# Design review: an antibody Fv against a Hydrogenedentes monooxygenase

The target was an antibiotic biosynthesis monooxygenase from a Hydrogenedentes bacterium, possibly a single domain of it.

Target sequence: MISVIAKIPLQEGKADEFTEAFKEVAKGVATEEGNFLYSLNFSKKEPDLAVIMERYQDKEALGVHSESDHYKAFGPRIKDLVAGPPEVVIMKEIIVA

The site combined a helical face, running from K59 to K79, with the neighbouring loop and strand surface around P86 and V88.

Starting Fv: VH: QVQLQQPGTELVKPGASVKLSCKASGYNFTYYSFHWVKQRPGQGLEWIGHIRLILDLVNYNEKFKRMATLTVDKSSSTAYMQLSSLTSEDSAVYYCARDYPFLSYGMDYWGQGTSVTVSS VL: EIQMTQTTSSLSASLGDRVTISCRASQDISKSLNWYQQKPDGTVKLLIYYTSYLQSGVPSRFSGSGSGTDYSLTISNLEQEDIATYFCQQDKGRPRTFGGGTKLEIK

Computed backbone of the complex, before any changes:
């Protein structure tokens, strides 16, 4: 199993619009057999930094996600909401409680 | 500023191999996929394949799978394509291009291309 | 593999004209279609991604539309710098495939 953290800096005041776009892509992600978590998170300290937490069966499942119709539609929809390039970290799950 | 720097020309003999380079600068190299595209003179564009650095995945167009090999050197921010067993049909311009795989914005930056000539 | 067809290989128009370049996919590509401009010197630039989104720095006289199998690029108020070959490219499946190109000339 692998975990992914995607940190997406948003333009000031765009979190609600981003959340609406995320709701749509998340419906598609729910159909992916190899995905086990897809959540949108904001901290109080950084209200304009969207953090997406994800879990996948393996790298192949992450590849399927990135090639999906719902994911390809997501990028263009959020283009004018982001303030800079996303930061993505892919990790091997060592211990899960 | 984003740059994808490719050598201008390569002259190669039939049956030989060539290793084409694409040196990236001005952005975080490891977040992007690299595509390679062939264009024969007066012809259209053919996708050869891509290498997705963050996923450590390589995918090839089946037409090129037996002659093309895609690699990267992260320390020099350079993508490579090796072409083997070249024939005159492989004489073409070869472009590299980047793509951000997680947000699907298309191939947003292209190198100037390397003109490969296969002749005796 | 998904075949992309641009039936018009060459197009001649006057400065200030509105031109439309068509692109057809062999199957539904769910709007995963990009447009590229190749200048005579070989320089390639992305114009439009995901059917209708304009790439940064591209003039607003360029626009894209379509769905399913049928897509188009429109250039309004044609300018001299628009002399180029225009390629559509599907990003729905692998291999990625391009249309054959439409060469635009100013008469």

All structures and binding outcomes were computed, and none was measured. Binder residues carry a VH or VL label, and unlabelled residues belong to the target. Numbering is sequential along each chain. Each mutant was compared with its parent, the best design up to that point.

## 1. VH F102L and VL K92I

VH F102, in CDR-H3, packed on Y71 and V88 and hydrogen-bonded to Y71 through its backbone. VL K92, in CDR-L3, made a salt bridge with D69 and a backbone hydrogen bond to K72. Swapping in leucine and isoleucine was predicted to leave the Fv a far weaker binder, and the parent stayed. The mutant could not be placed reliably on the target. Losing the charge pair may have mattered, but the replacements were not separated.

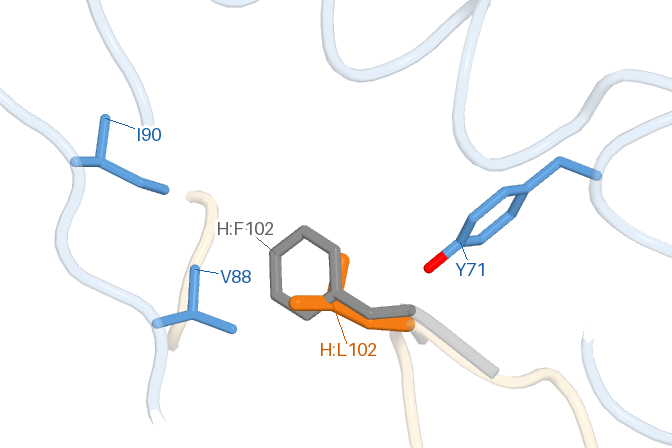
VH F102L with target Y71, V88 and I90; close-ups show the old side chain in gray, the new in orange and target residues in blue. The close-ups each come from a single predicted structure, whose polar contacts are dashed; the text goes by what most predictions agree on, which may be fewer bonds.

## 2. VL Y49R

Framework residue VL Y49 lay against P76 and K79 and hydrogen-bonded to the latter. Once arginine was in the sequence, predicted affinity was far lower, and the replacement was dropped. No dependable binding mode emerged. Arginine probably lost the flat surface that suited the proline, while bringing positive charge near a lysine.

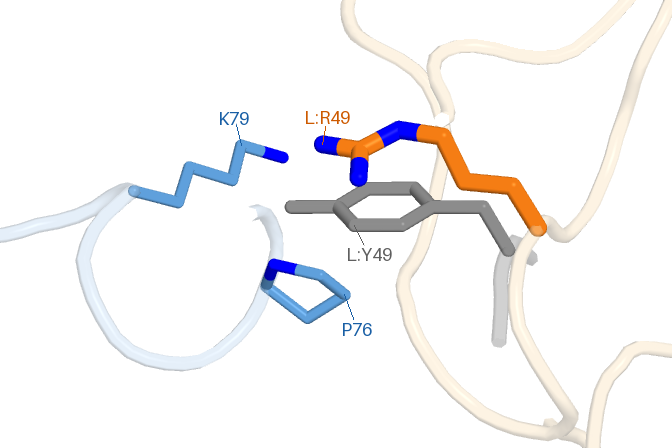
VL Y49R with target P76 and K79.

## 3. VH L55I, VH L103F and VL Y50D

VH L55 touched L62, VH L103 packed on G75, I78 and P86, and VL Y50 covered K72, A73 and P76. The three replacements appeared to impair modelled binding severely and were discarded. The complex was too uncertain to read contacts from. Trading a broad ring for aspartate at VL 50 was one plausible cause among the three.

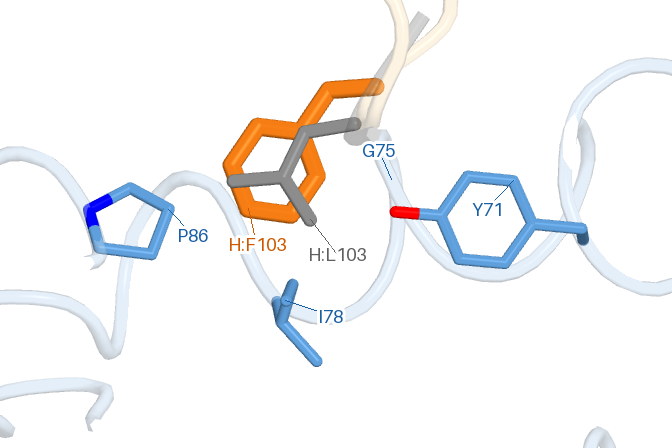
VH L103F with target Y71, G75, I78 and P86.

## 4. VH Y31Q

VH Y31, in CDR-H1, rested against E87. Swapping in glutamine gave a stronger predicted binder, which became the parent. VH Q31 hydrogen-bonded to the backbone of V88. A flexible amide can pair with exposed strand backbone, which probably served better than a ring lying against a glutamate.

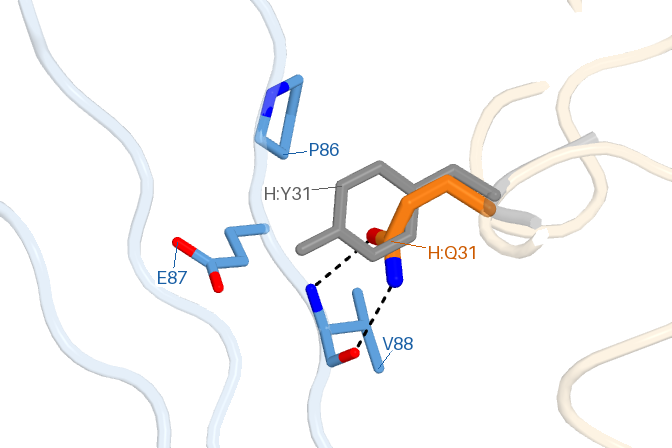
VH Y31Q with target P86, E87 and V88.

## 5. VL Y50F

In this parent, VL Y50 in CDR-L2 packed on A73 and P76. With phenylalanine there, computed affinity was lower, so tyrosine stayed. The new ring kept both contacts and also touched K72, so the contacts did not explain the loss. The hydroxyl may have suited this partly polar surface.

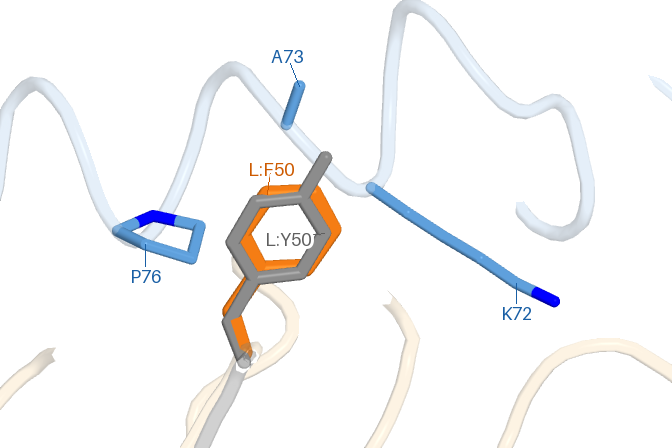
VL Y50F with target K72, A73 and P76.

## 6. VH Y105N, VL Y49D and VL Y50Q

These tyrosines lined the helix: VH Y105 on G75 and K79, VL Y49 on P76 and K79, and VL Y50 on A73 and P76. Replacing all three appeared to damage modelled binding badly, and the parent was retained. No reliable complex was obtained. Smaller polar side chains probably could not supply the same packing, even with an aspartate available to pair with K79.

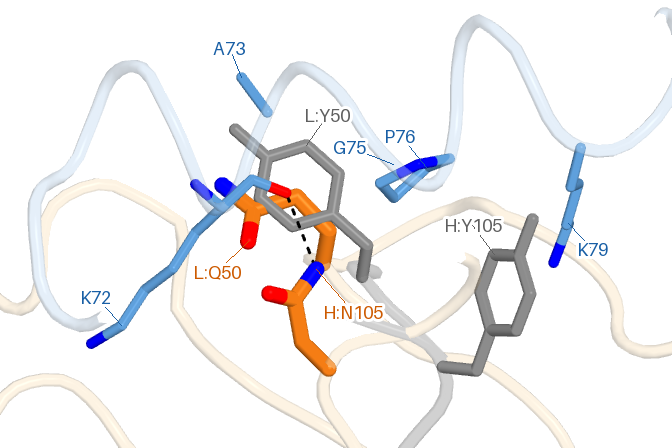
VL Y50Q and VH Y105N with target K72, A73, G75, P76 and K79.

## 7. VH Q31V, VH Y105S and VL S30Y

VH Q31 bonded to the V88 backbone, VH Y105 packed on G75 and K79, and VL S30 grazed D69. Swapping in the three replacements left a weaker predicted binder, which was set aside. VL Y30 packed on D69, but VH V31 made no lasting contact and VH S105 only brushed K79. VH L103 also lost G75 and P86. The added ring apparently did not offset these losses.

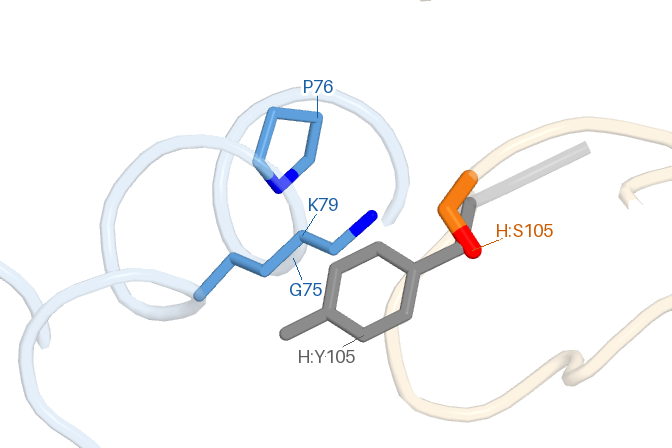
VH Y105S with target G75, P76 and K79.

## 8. VH I54L, VH F102L and VL Q55E

VH I54, in CDR-H2, packed on V88 and I90. VH F102 still held Y71 and V88, while VL Q55, in CDR-L2, only just reached K79. Once these replacements were in the sequence, predicted affinity was higher, and all three were carried forward.

VL E55 formed a salt bridge with K79. Both new leucines packed on V88 alone, and VH L103 lost I78. With packing reduced, the charge pair was the likeliest source of the gain, though it was not isolated. VH F102L was evidently tolerable here, which cast more suspicion on VL K92I in the first mutant.

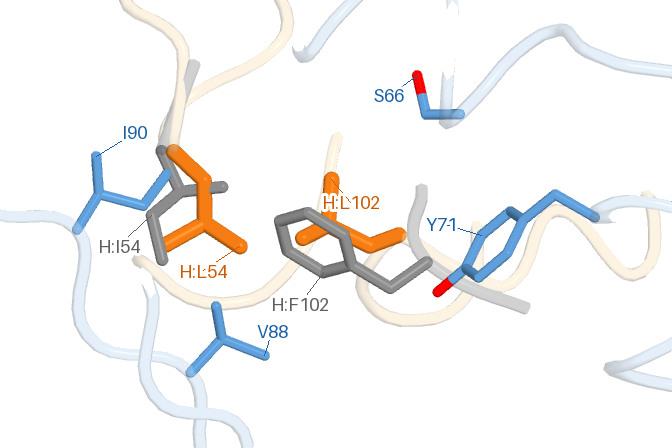
VH F102L and VH I54L with target S66, Y71, V88 and I90.

## 9. VH Y32V and VH Y100F

VH Y32 skimmed P85, and VH Y100 packed on P86. The pair of replacements appeared to impair modelled binding and was not kept. VH V32 had no persistent contact and VH F100 only grazed P86, although VH L54 picked up I90. Looser coverage of the two prolines may have explained the decline. The VH Y100 hydroxyl had bonded to the P86 backbone in the starting design, so it may also have helped seat the ring.

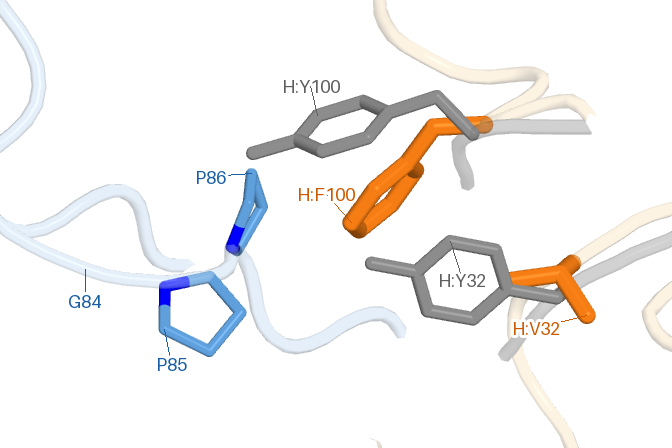
VH Y100F and VH Y32V with target G84, P85 and P86.

## 10. VH L55Y and VL K92R

VH L55 packed on L62, and VL K92 bonded to D69 and K72. Swapping in tyrosine and arginine was predicted to weaken the binder, so the parent stood. VH Y55 spread across L62, S66 and I90, and VH L54 also reached I90. VL R92 kept the lysine's bonds and added packing on D69. However, VH Y105 lost its packing and hydrogen bond at G75, suggesting that extra bulk had shifted the fit elsewhere.

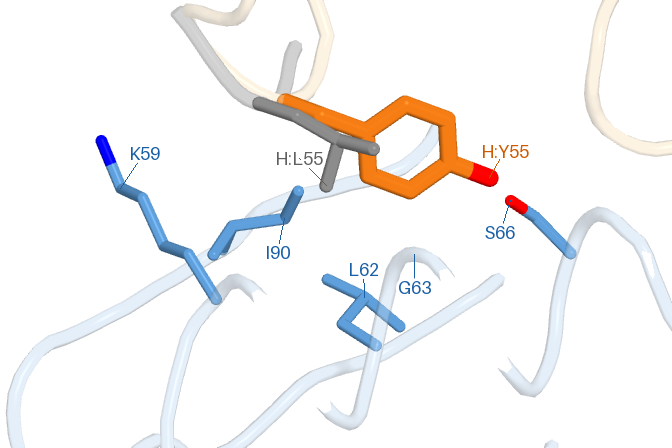
VH L55Y with target K59, L62, G63, S66 and I90.

## 11. VH R52H, VH L54Y and VH P101Y

VH R52 hydrogen-bonded to S66 and formed a salt bridge with E67. VH L54 packed on V88, and VH P101 had no stable contact. With all three replaced, computed affinity was lower, and the mutant was dropped. VH Y54 bonded to the V88 backbone and packed on V88 and I90, but neither VH H52 nor VH Y101 engaged the target, and VH L103 lost P86. The shorter, mostly neutral histidine probably could not do the arginine's job, though losing the proline may also have counted.

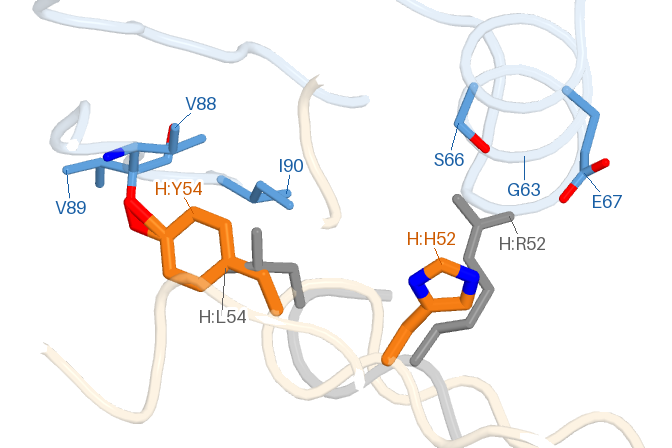
VH L54Y and VH R52H with target G63, S66, E67, V88, V89 and I90.

## 12. VH L54W and VH Y105Q

VH L54 sat on V88, while VH Y105 packed on G75 and K79 and bonded to the G75 backbone. These replacements appeared to reduce modelled binding, and neither was retained. VH W54 left V88 for L62, S66 and I90, and VH Q105 lay on K72 and P76. The new contacts apparently did not make up for the old. As with VH L54Y, a large ring accompanied a decline without being isolated as its cause.

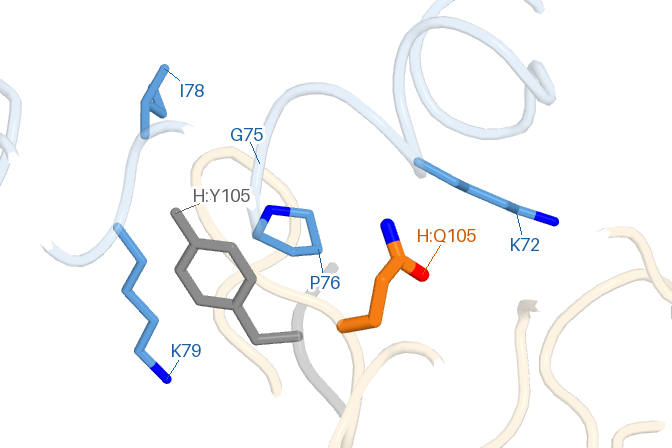
VH Y105Q with target K72, G75, P76, I78 and K79.

## 13. VH L103F and VL D91S

VH L103 now packed on Y71 and P86, and VL D91 hydrogen-bonded to K72 through its backbone. Swapping in phenylalanine and serine produced a stronger predicted binder, the new parent.

VL S91 kept the backbone bond, while VH F103 reached K79, V82 and P86. The CDR-H3 contacts rearranged: VH L102 moved from V88 to I8 and P86, and VH Y105 left G75 to bond with the S66 backbone. The larger ring plausibly fitted this nonpolar patch better, but the serine may have contributed. VH L103F had also been in the third mutant, so its companions or the earlier parent probably accounted for that result.

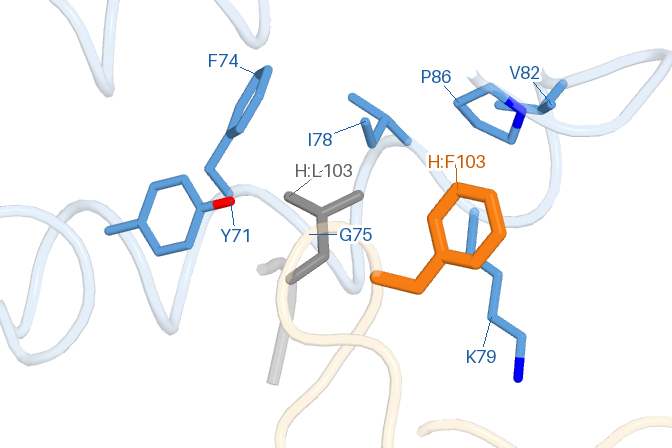
VH L103F with target Y71, F74, G75, I78, K79, V82 and P86.

## 14. VL R96W

VL R96, in CDR-L3, made a salt bridge with E67 but lay near the like-charged K72. Once tryptophan was in the sequence, predicted affinity was lower, so arginine stayed. VL W96 hardly reached E67. VH F103 moved from K79, V82 and P86 to Y71 and G75, and VH L102 regained V88. The salt bridge was probably worth more than relief from the nearby repulsion.

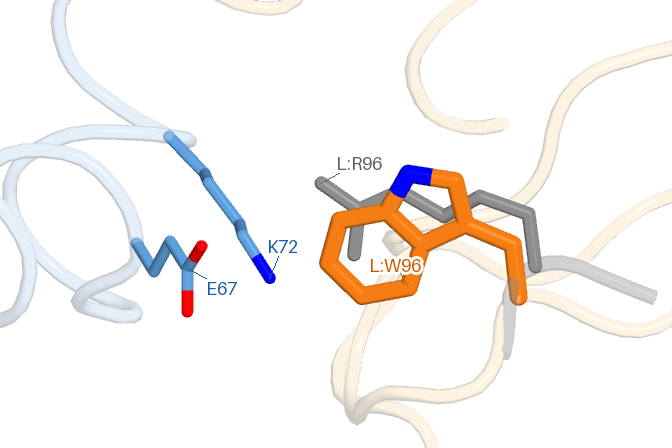
VL R96W with target E67 and K72.

## 15. VH L57T, VH P101I and VL S32D

All three original residues made only glancing contacts: VH L57 with K59, VH P101 with Y71 and VL S32 with K72. The replacements appeared to impair modelled binding greatly and were rejected. VL D32 packed on K72 and formed a salt bridge with it, while VH T57 and VH I101 made no lasting contact. VH L102 traded I8 for Y71 and V88, and VH F103 traded K79 and V82 for Y71. Disturbed CDR-H3 packing may have outweighed the new charge pair.

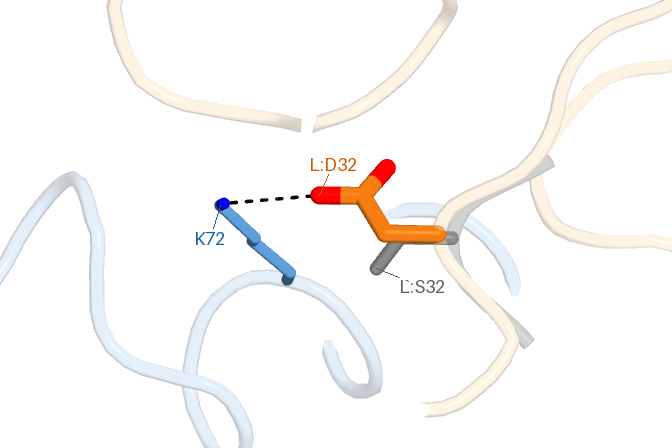
VL S32D with target K72.

## 16. VH P101I and VL S32D

This mutant replaced the same light contacts with Y71 and K72 but left VH L57 in place. Swapping in the pair gave a far weaker predicted binder, and the parent remained. VL D32 again paired with K72, yet VH L102 lost I8, VH F103 lost K79 and VH Q31 lost its bond to V88. The decline therefore did not require VH L57T.

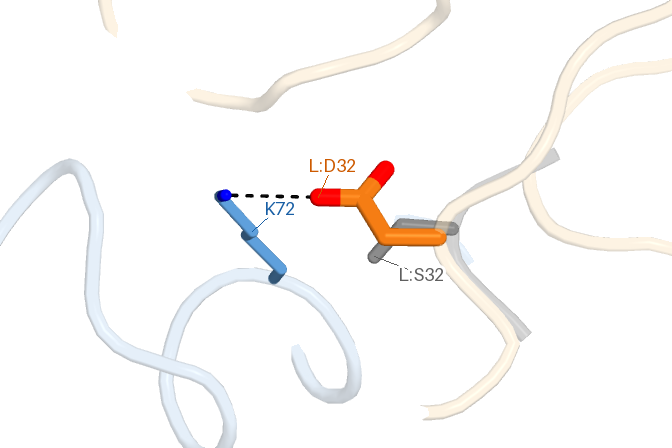
VL S32D with target K72.

## 17. VH P101I

Here only VH P101, which brushed Y71, was replaced. With isoleucine in the sequence, computed affinity was far lower, and proline was kept. VH I101 made no stable contact, VH L102 lost I8, and VH F103 lost K79. The VH Q31 hydrogen bond moved from V88 to P86. Proline restricts the backbone, so it probably held CDR-H3 in a shape that positioned its neighbours. This replacement alone could have explained the previous two results.

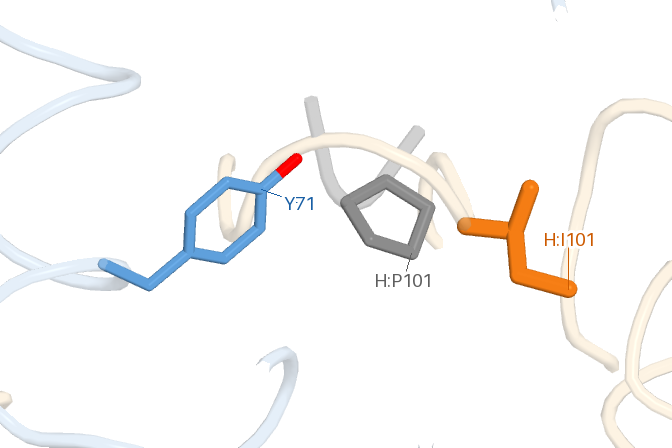
VH P101I with target Y71.

## 18. VH F34M and VL S32D

VH F34, in CDR-H1, had no steady contact with the target, and VL S32 grazed K72. The two replacements appeared to impair modelled binding severely, and the parent was kept. VH M34 stayed out of contact and VL D32 again formed its salt bridge. Even with the proline intact, VH L102 lost I8 and VH F103 lost K79 and V82. Either the methionine altered the support beneath the loops or the aspartate pulled the interface out of position; neither was tested alone.

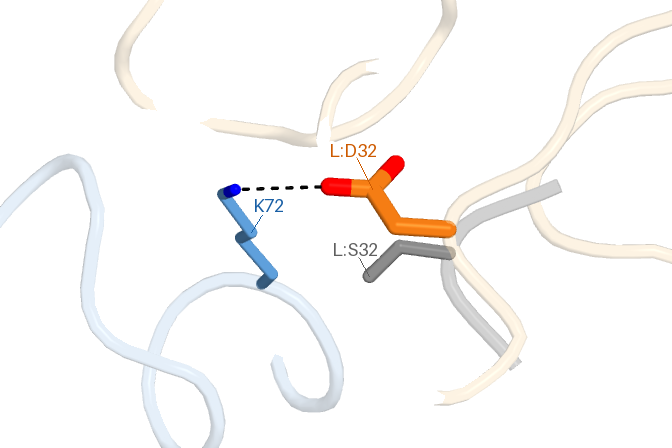
VL S32D with target K72.

## The best design

Mutant 13 was the best overall, with a confidently modelled interface and far stronger predicted binding than the start. It carried VH Y31Q, I54L, F102L and L103F, together with VL Q55E and D91S.

Final Fv: VH: QVQLQQPGTELVKPGASVKLSCKASGYNFTQYSFHWVKQRPGQGLEWIGHIRLLLDLVNYNEKFKRMATLTVDKSSSTAYMQLSSLTSEDSAVYYCARDYPLFSYGMDYWGQGTSVTVSS VL: EIQMTQTTSSLSASLGDRVTISCRASQDISKSLNWYQQKPDGTVKLLIYYTSYLESGVPSRFSGSGSGTDYSLTISNLEQEDIATYFCQQSKGRPRTFGGGTKLEIK

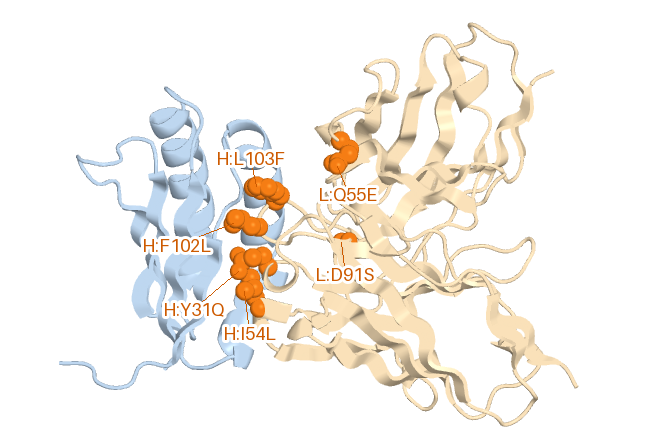
The whole final complex, with the target in pale blue, the binder in pale orange and side chains that differ from the start as orange spheres.

## What the target wanted from a binder

The predictions favored hydrophobic CDR-H3 side chains over I8, V82 and P86, with leucine at VH 102 and phenylalanine at VH 103, flanked by tyrosines at VH 100 and 105. Proline at VH 101 mattered despite making little contact. Along the strand, glutamine at VH 31 suited the V88 backbone, while leucines at VH 54 and 55 covered V88 and L62. Tyrosines at VL 49, 50 and 53 covered the helix around P76.

Complementary polar groups completed the modelled interface: VL E55 with K79, VH D56 with K59, VL K92 with D69, VL R94 and VL R96 with E67, and VH R52 with S66.

The clearest replacements to avoid, each predicted to weaken binding on its own, were VL Y49R, VL Y50F, VL R96W and VH P101I. Large rings at VH 54 or 55, smaller polar residues at VH 105 and aspartate at VL 32 were disfavored only in combinations. An added contact or salt bridge was no guarantee of a predicted gain, particularly when CDR-H3 lost its existing packing.